Designing a minibinder against an archaeal importin N-terminal domain-containing protein

How does a small helical protein cover a greasy patch that is surrounded by charge? At this site, hydrophobic side chains on strands and loops lie among lysines, arginines and glutamates. A binder has to bury the nonpolar surface without stranding polar groups that are otherwise well solvated by water. The target is an importin N-terminal domain-containing protein from Euryarchaeota, possibly a single domain of it, and the binder has 68 residues. All structures and binding effects described here come from computation, and none is an experimental measurement.

Target sequence: MDIKGYIKSRWDEHSENYENIPAHGIKSEKDKKVVKEALKEMLENRKKVLDVGCGTGFVSLILAELGHEVVGIDLSEGMLSKAREKAEEKGHNILFKIDDAENLAFEDNTFDAVIERHVLWTLPNPEKAIKEWVRVLRQGGKLILIESENKEEKTANHHYSEEIARKLPFGNGIDLRKFKKIADKCNLTLKIRKLNCERINLMIVCEK

Starting binder: SKEDEKELKKIMKNQREVLEHPEKYSEEDRENLIRSGILWLRVFGKEVKNMPEETQKKYKELLKRLEQ

Modelled complex:
Amino acid sequence: MDIKGYIKSRWDEHSENYENIPAHGIKSEKDKKVVKEALKEMLENRKKVLDVGCGTGFVSLILAELGHEVVGIDLSEGMLSKAREKAEEKGHNILFKIDDAENLAFEDNTFDAVIERHVLWTLPNPEKAIKEWVRVLRQGGKLILIESENKEEKTANHHYSEEIARKLPFGNGIDLRKFKKIADKCNLTLKIRKLNCERINLMIVCEK
Amino acid sequence: SKEDEKELKKIMKNQREVLEHPEKYSEEDRENLIRSGILWLRVFGKEVKNMPEETQKKYKELLKRLEQ
Repeated sequence: MDIKGYIKSRWDEHSENYENIPAHGIKSEKDKKVVKEALKEMLENRKKVLDVGCGTGFVSLILAELGHEVVGIDLSEGMLSKAREKAEEKGHNILFKIDDAENLAFEDNTFDAVIERHVLWTLPNPEKAIKEWVRVLRQGGKLILIESENKEEKTANHHYSEEIARKLPFGNGIDLRKFKKIADKCNLTLKIRKLNCERINLMIVCEK
Repeated sequence: SKEDEKELKKIMKNQREVLEHPEKYSEEDRENLIRSGILWLRVFGKEVKNMPEETQKKYKELLKRLEQ
């Protein structure tokens, strides 16, 4: 099983029990409020938005609440199934689709914004992924990364074998120096914003 | 894929209803549904080329109607 197949399998397994962890609900509501306010400030008016690595739809649902036209992608059908259930329950029209963050099946310049939350640490080739995210972003569009510098929350070792975790360039959380190098290669300007969340304390806003 | 074609057909069915039954929607809701529908149809633009010819024809006709 290659590294992407392993990652997909782990998140399919995780999707079956994700909502059964009681503490996630309470912390999720606090995080939702903070993220929603930040996204409202960054994305005024209705936008076409791609949620990359959307999981069970945390960011996608927030974007839909803000009135955006949302497409969410993930490798895990199990996660997407949960995301669709949540969207239907809340009455949101969101398109959820299987796709690979490192090789997107979209045309150039399709989206006004591309958003990821806690996806970089899962990627074997994050530079390739970021190039794809920029490719599908229109000129003047925004790439928004919602991340954390807290090593304890982002250690891939808690989710994967130590061997696999070592192969992930951001497996211990985002490295801002590495990210800034990638952003420079993509001709992105960037601004960094702290969020008032324990597990999601950085928002990186890049412009194409 | 067969899953992509199933999802695309669902989107097309819903968008035809929006066009054919405008009385069910406020003007603002109808415009929002059409705008979202156009995006969703276009994100299948690469996949639709590998679908049956009948599906491709219906896709193109519907997208043209929505963008008028």

The binder initially docks through helix 2. Its L39, W40, V43 and F44 form a hydrophobic face, flanked by N32 and R35 at one end and K46 and E47 at the other. Every swap is in the binder, and each mutant is built from and compared with the current lead, meaning the best design so far.

Mutant 1. W40F is predicted to bind much worse. In the starting design, the binder's W40 lies against target N93, I94 and L95, where a loop runs into a strand. With phenylalanine, the binder has no reliable placement, so new contacts cannot be read. The smaller ring probably covers too little of this stretch. W40 stays.

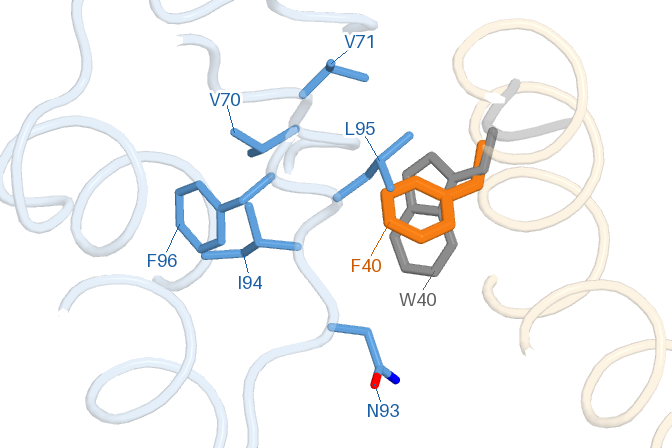
W40F is laid onto the earlier pose beside target N93, I94 and L95, with the old side chain gray, the new one orange and target residues blue. Dashes in these pictures mark polar contacts in a single prediction; a bond that most other predictions lack is treated as absent in the text.

Mutant 2. With K46Q, predicted binding is weaker. The binder's K46 rests against target E107 but also lies near the like-charged target R135. Glutamine would remove that repulsion, yet the docking becomes uncertain. A long, positive side chain beside the acidic residue may be worth more than the repulsion costs, and the lysine is kept.

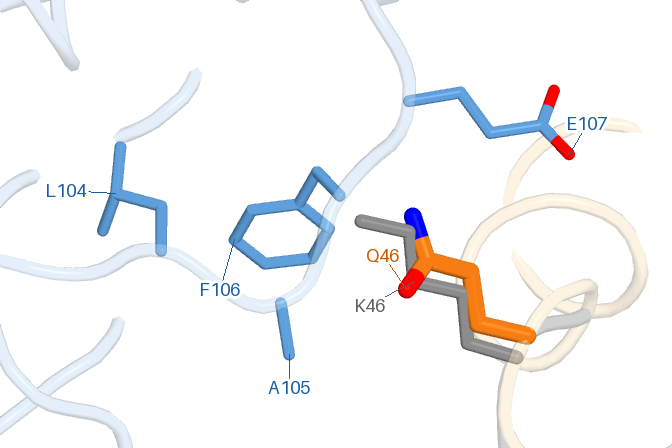
K46Q is shown with target A105, F106 and E107.

Mutant 3. D4F+E47D comes out far behind in the prediction. The binder's D4, on helix 1, only grazes target K97, while its E47 forms a salt bridge with that lysine. The mutant has no dependable binding mode. Aspartate may be too short to keep the bridge, or phenylalanine may fit poorly, but the two effects cannot be separated.

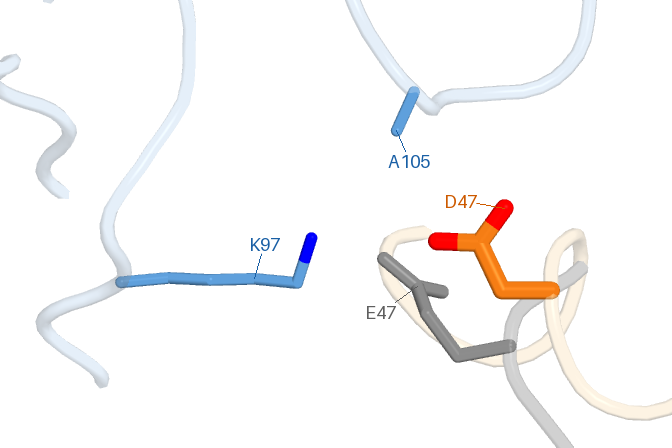
E47D is laid onto the earlier pose near target K97 and A105.

Mutant 4. D4N is predicted to stabilize the complex greatly. Where aspartate brushes target K97, asparagine packs against target K97 and I98 and hydrogen-bonds to the I98 backbone. The binder's E3 also settles onto target I98, although binder R35 and L39 lose their packing with target R46 and V71, respectively. A neutral amide is cheaper to desolvate than a carboxylate and can donate as well as accept hydrogen bonds, which plausibly suits a strand backbone. This mutant becomes the current lead.

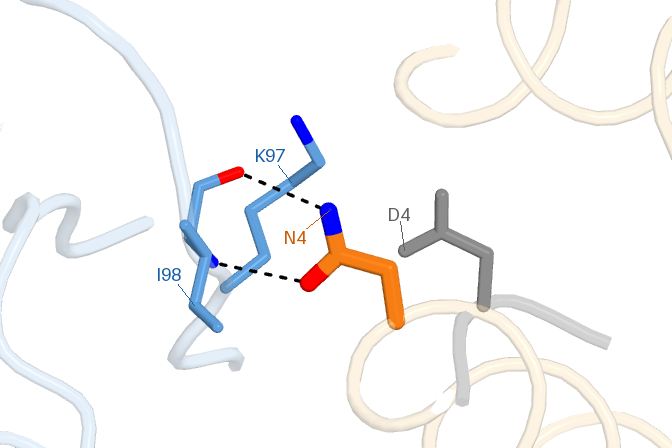
D4N is shown with target K97 and I98.

Mutant 5. R35V is predicted to be harmful. In the current lead, the binder's R35 sits near target R46, an apparently unfavorable pairing of positive charges. Valine removes it but makes no lasting contact of its own. Arginine may contribute through its reach, since it forms a salt bridge with target E69 in the starting design. The swap is dropped.

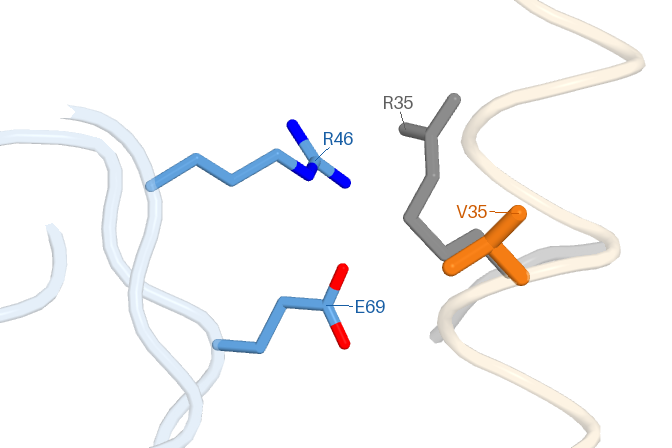
R35V is shown near target R46 and E69.

Mutant 6. R35Y is predicted to bind far worse. Tyrosine ends the same charge repulsion and packs against target R46 and E69, so the contacts alone do not explain the loss. Touching more of a charged surface need not improve a design.

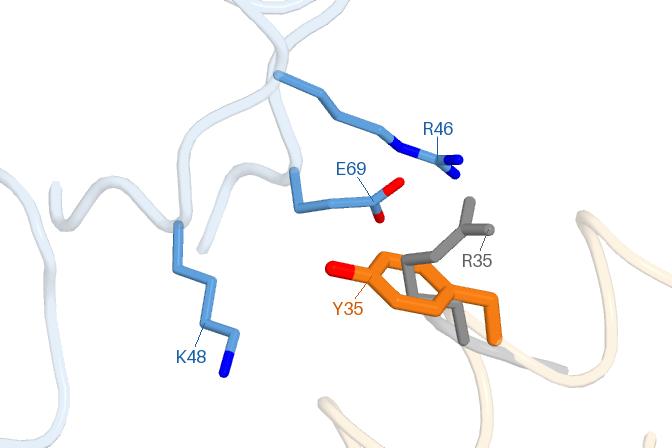
R35Y is shown with target R46, K48 and E69.

Mutant 7. For E7R+V43I, predicted binding is much weaker. In the current lead, binder E7 forms a salt bridge with target R84, and binder V43 sits against target F106. The mutant cannot be placed with confidence. Arginine would turn an attraction into a repulsion, and isoleucine could crowd a snug spot; either or both may be responsible.

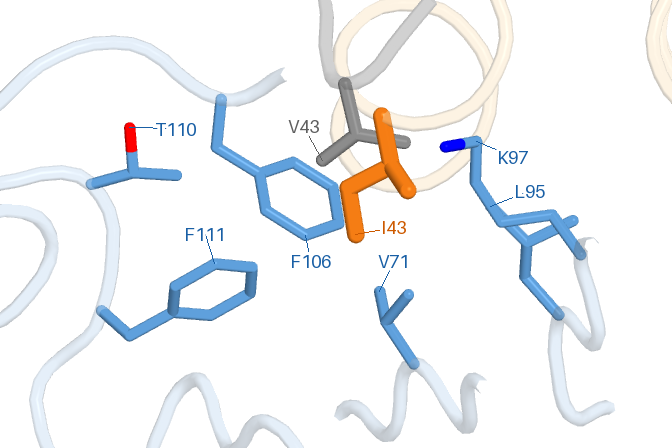
V43I is laid onto the earlier pose among target residues including V71, F106 and F111.

Mutant 8. E7D+K46H is predicted to destabilize the complex substantially. The binder's D7 keeps the salt bridge to target R84, and its H46 still lies along target A105, F106 and E107, without lysine's repulsion from target R135. However, the hydrogen bond from binder K46 to the target F106 backbone disappears, as does the packing of binder N4 on target K97. These losses may explain the result, though neither swap is tested alone.

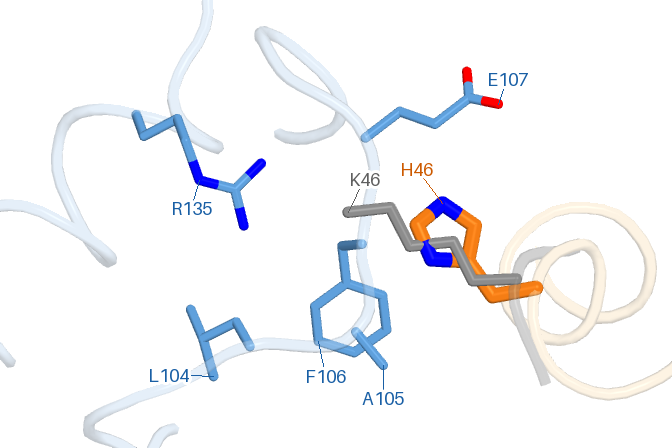
K46H is shown with target A105, F106, E107 and R135.

Mutant 9. N4D+F44W falls far behind the current lead in the prediction. It gives up the asparagine that bonds to the target I98 backbone and enlarges the ring that lies on target L95 and K97. No trustworthy docked arrangement results. Mutant 4 suggests that restoring aspartate is costly by itself, so this says little about tryptophan at binder position 44.

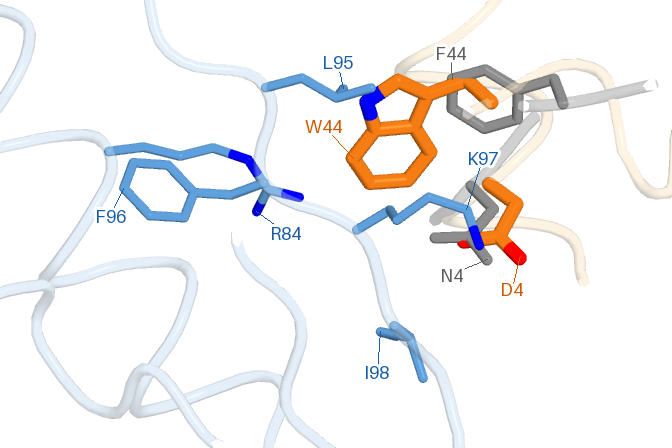
N4D+F44W is laid onto the earlier pose beside target L95, K97 and I98.

Mutant 10. R35D is predicted to bind worse. Reversing the charge could in principle attract target R46, but the aspartate merely skims target E69, another acid. Valine, tyrosine and aspartate all remove the positive charge and all fare worse, which suggests that a long basic side chain suits this spot despite its arginine neighbor.

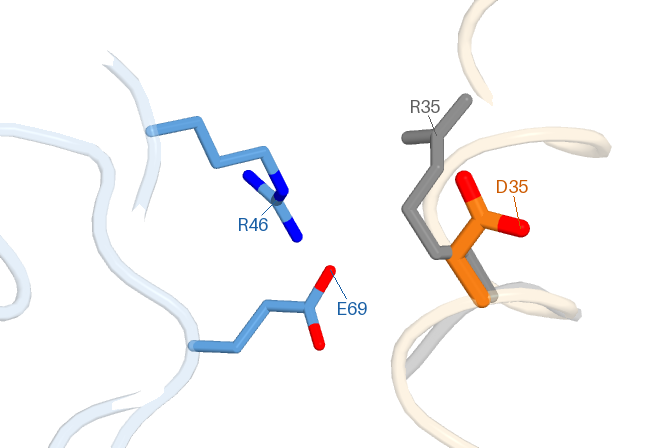
R35D is shown near target R46 and E69.

Mutant 11. N32W is predicted to be very harmful. The binder's N32 hydrogen-bonds to target R46 in the starting design but has no persistent partner in the current lead. With tryptophan, the binder's position becomes uncertain. Lost contacts cannot account for this, although a bulky ring might obstruct the approach to the target.

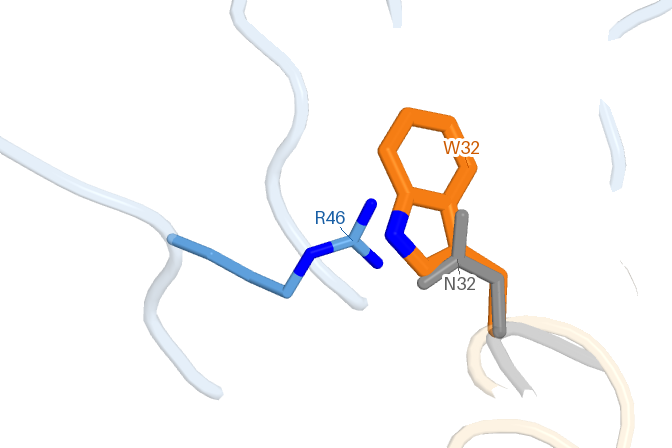
N32W is laid onto the earlier pose near target R46.

Mutant 12. S36L+L39F is predicted to bind better. The binder's S36 hardly reaches target E69, whereas leucine packs against target E69 and N93. At binder position 39, phenylalanine keeps leucine's contacts with target K48 and E69 and extends to target V71 and F111. The larger side chains appear to fill spare room, with the ring reaching hydrophobic surface beyond the charged residues. The gain belongs to the pair, and both swaps join N4 in the current lead.

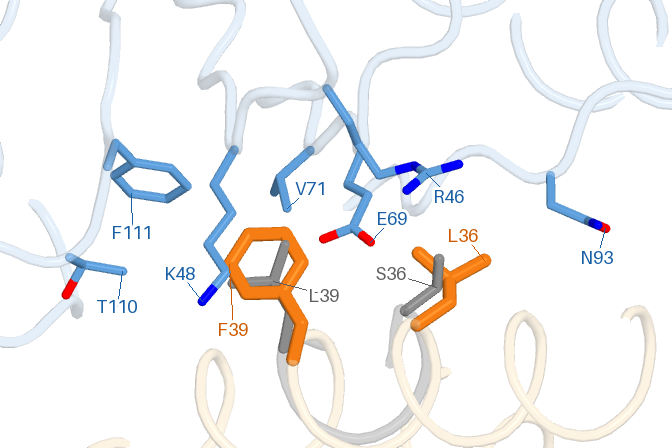
S36L+L39F is shown with target K48, E69, V71, N93 and F111.

Mutant 13. E3R+F39Y is predicted to destabilize the complex severely. The binder's E3 packs on target I98 near the like-charged target E77, so arginine looks reasonable on charge alone. Tyrosine, meanwhile, adds a hydroxyl to the ring lying against target V71 and F111. The mutant finds no convincing placement. Burying that hydroxyl could be costly, but the arginine may equally be at fault.

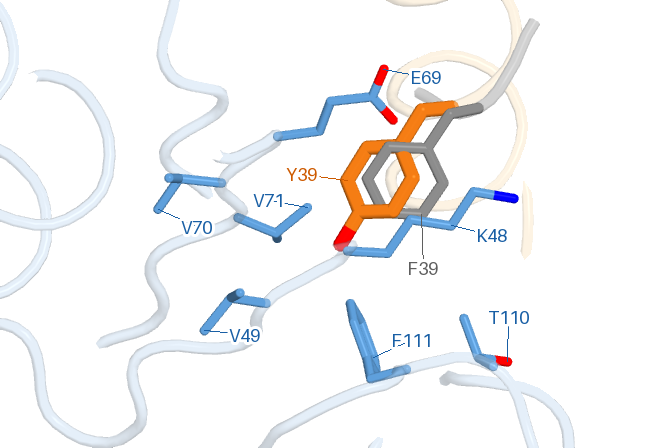
F39Y is laid onto the earlier pose among target K48, E69, V71 and F111.

Mutant 14. N4Y+L33S leaves predicted binding far weaker. Tyrosine keeps packing on target I98 and hydrogen-bonding to its backbone, but loses target K97. Serine gives up the slight contact of binder L33 with target N93. Along helix 1, binder E3 leaves target I98, binder E7 loses its bridge to target R84, and binder I11 comes off target L95. The large ring may prop that helix away, although the serine's share is unknown.

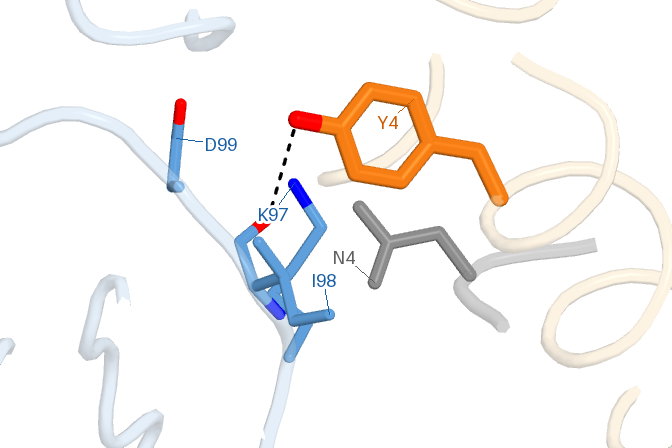
N4Y is shown with target K97, I98 and D99.

Mutant 15. L36F comes out behind in the prediction. Phenylalanine touches the same target residues as leucine, E69 and N93, so the contacts offer no clear explanation. A rigid ring may simply fit less comfortably between these polar neighbors. L36 stays.

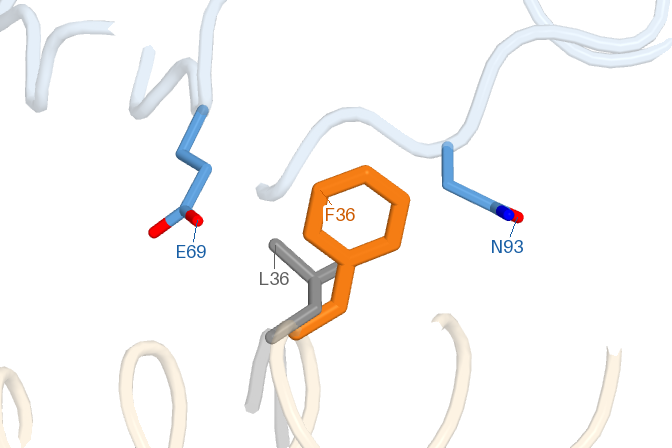
L36F is shown with target E69 and N93.

Mutant 16. F44L+K46R is predicted to bind much worse. The binder shifts on the target. Its residue 44 leaves target L95 and K97 and only brushes target I164, while its R46 keeps none of lysine's contacts with target A105, F106 and E107. Binder I11 also loses target L95, and the salt bridge from binder R35 to target E69, present in the current lead, breaks. The original pair probably helps fix the orientation, but their separate roles are unresolved.

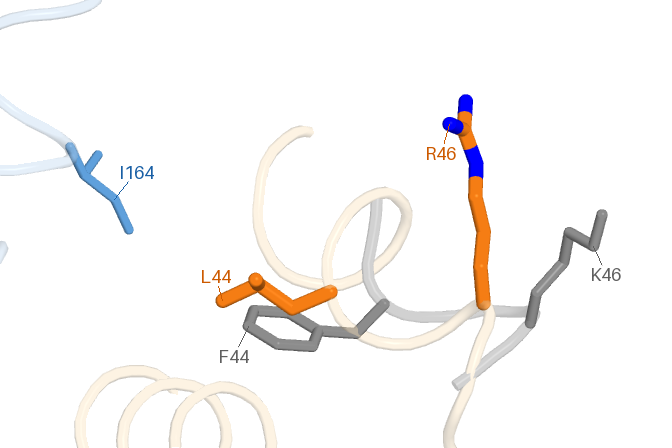
F44L+K46R is shown near target I164, with the old binder laid onto the new pose.

Mutant 17. F39L is predicted to be strongly harmful. It restores the starting leucine while keeping binder L36. Without the ring that spans target K48, E69, V71 and F111, the binder has no well-defined docking. This single swap indicates that F39 matters greatly in the current lead, probably through its reach to the hydrophobic residues. It does not establish a benefit from L36 alone.

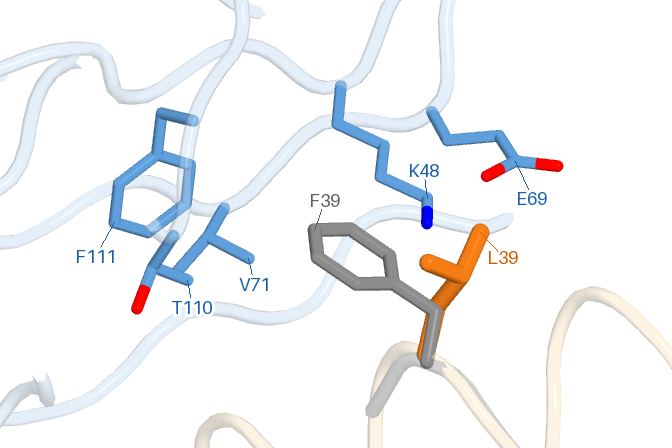
F39L is laid onto the earlier pose among target K48, E69, V71 and F111.

The best design overall is mutant 12, which carries D4N+S36L+L39F. It is predicted to bind far better than the starting design, and its interface is modelled with confidence.

Final binder: SKENEKELKKIMKNQREVLEHPEKYSEEDRENLIRLGIFWLRVFGKEVKNMPEETQKKYKELLKRLEQ

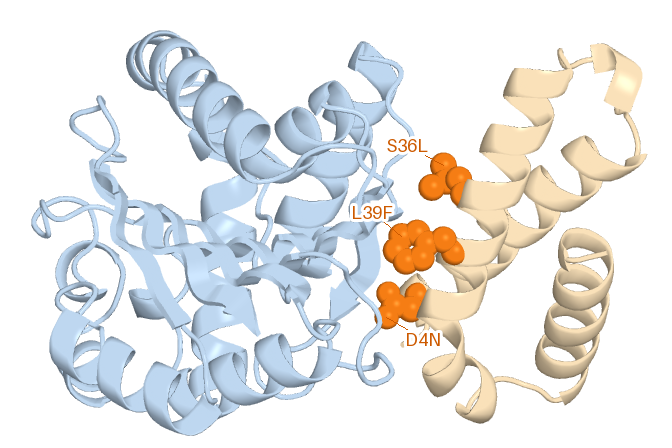
The whole final complex is shown with the target pale blue, the binder pale orange and the side chains that differ from the start as orange spheres.

For this target, the predictions favor a hydrophobic face on helix 2 with closely matched side chains. Single swaps support phenylalanine at binder position 39, reaching target V71 and F111, tryptophan at 40, along target N93 to L95, and leucine over phenylalanine at 36. Binder V43, against target V71 and F106, and binder F44, against target L95 and K97, complete the face, though they are changed only in pairs.

Around that face, the predictions favor a small neutral amide at binder position 4 for the target I98 backbone, arginine at 35 near target E69, and lysine at 46 along target A105 to E107. The acids at binder positions 7 and 47 pair with target R84 and K97 and seem worth keeping, on less direct evidence. The predictions argue against shrinking the aromatics at binder positions 39 and 40, placing bulky rings at 32, 35 or 36, and replacing R35 or K46 merely because a like charge lies nearby.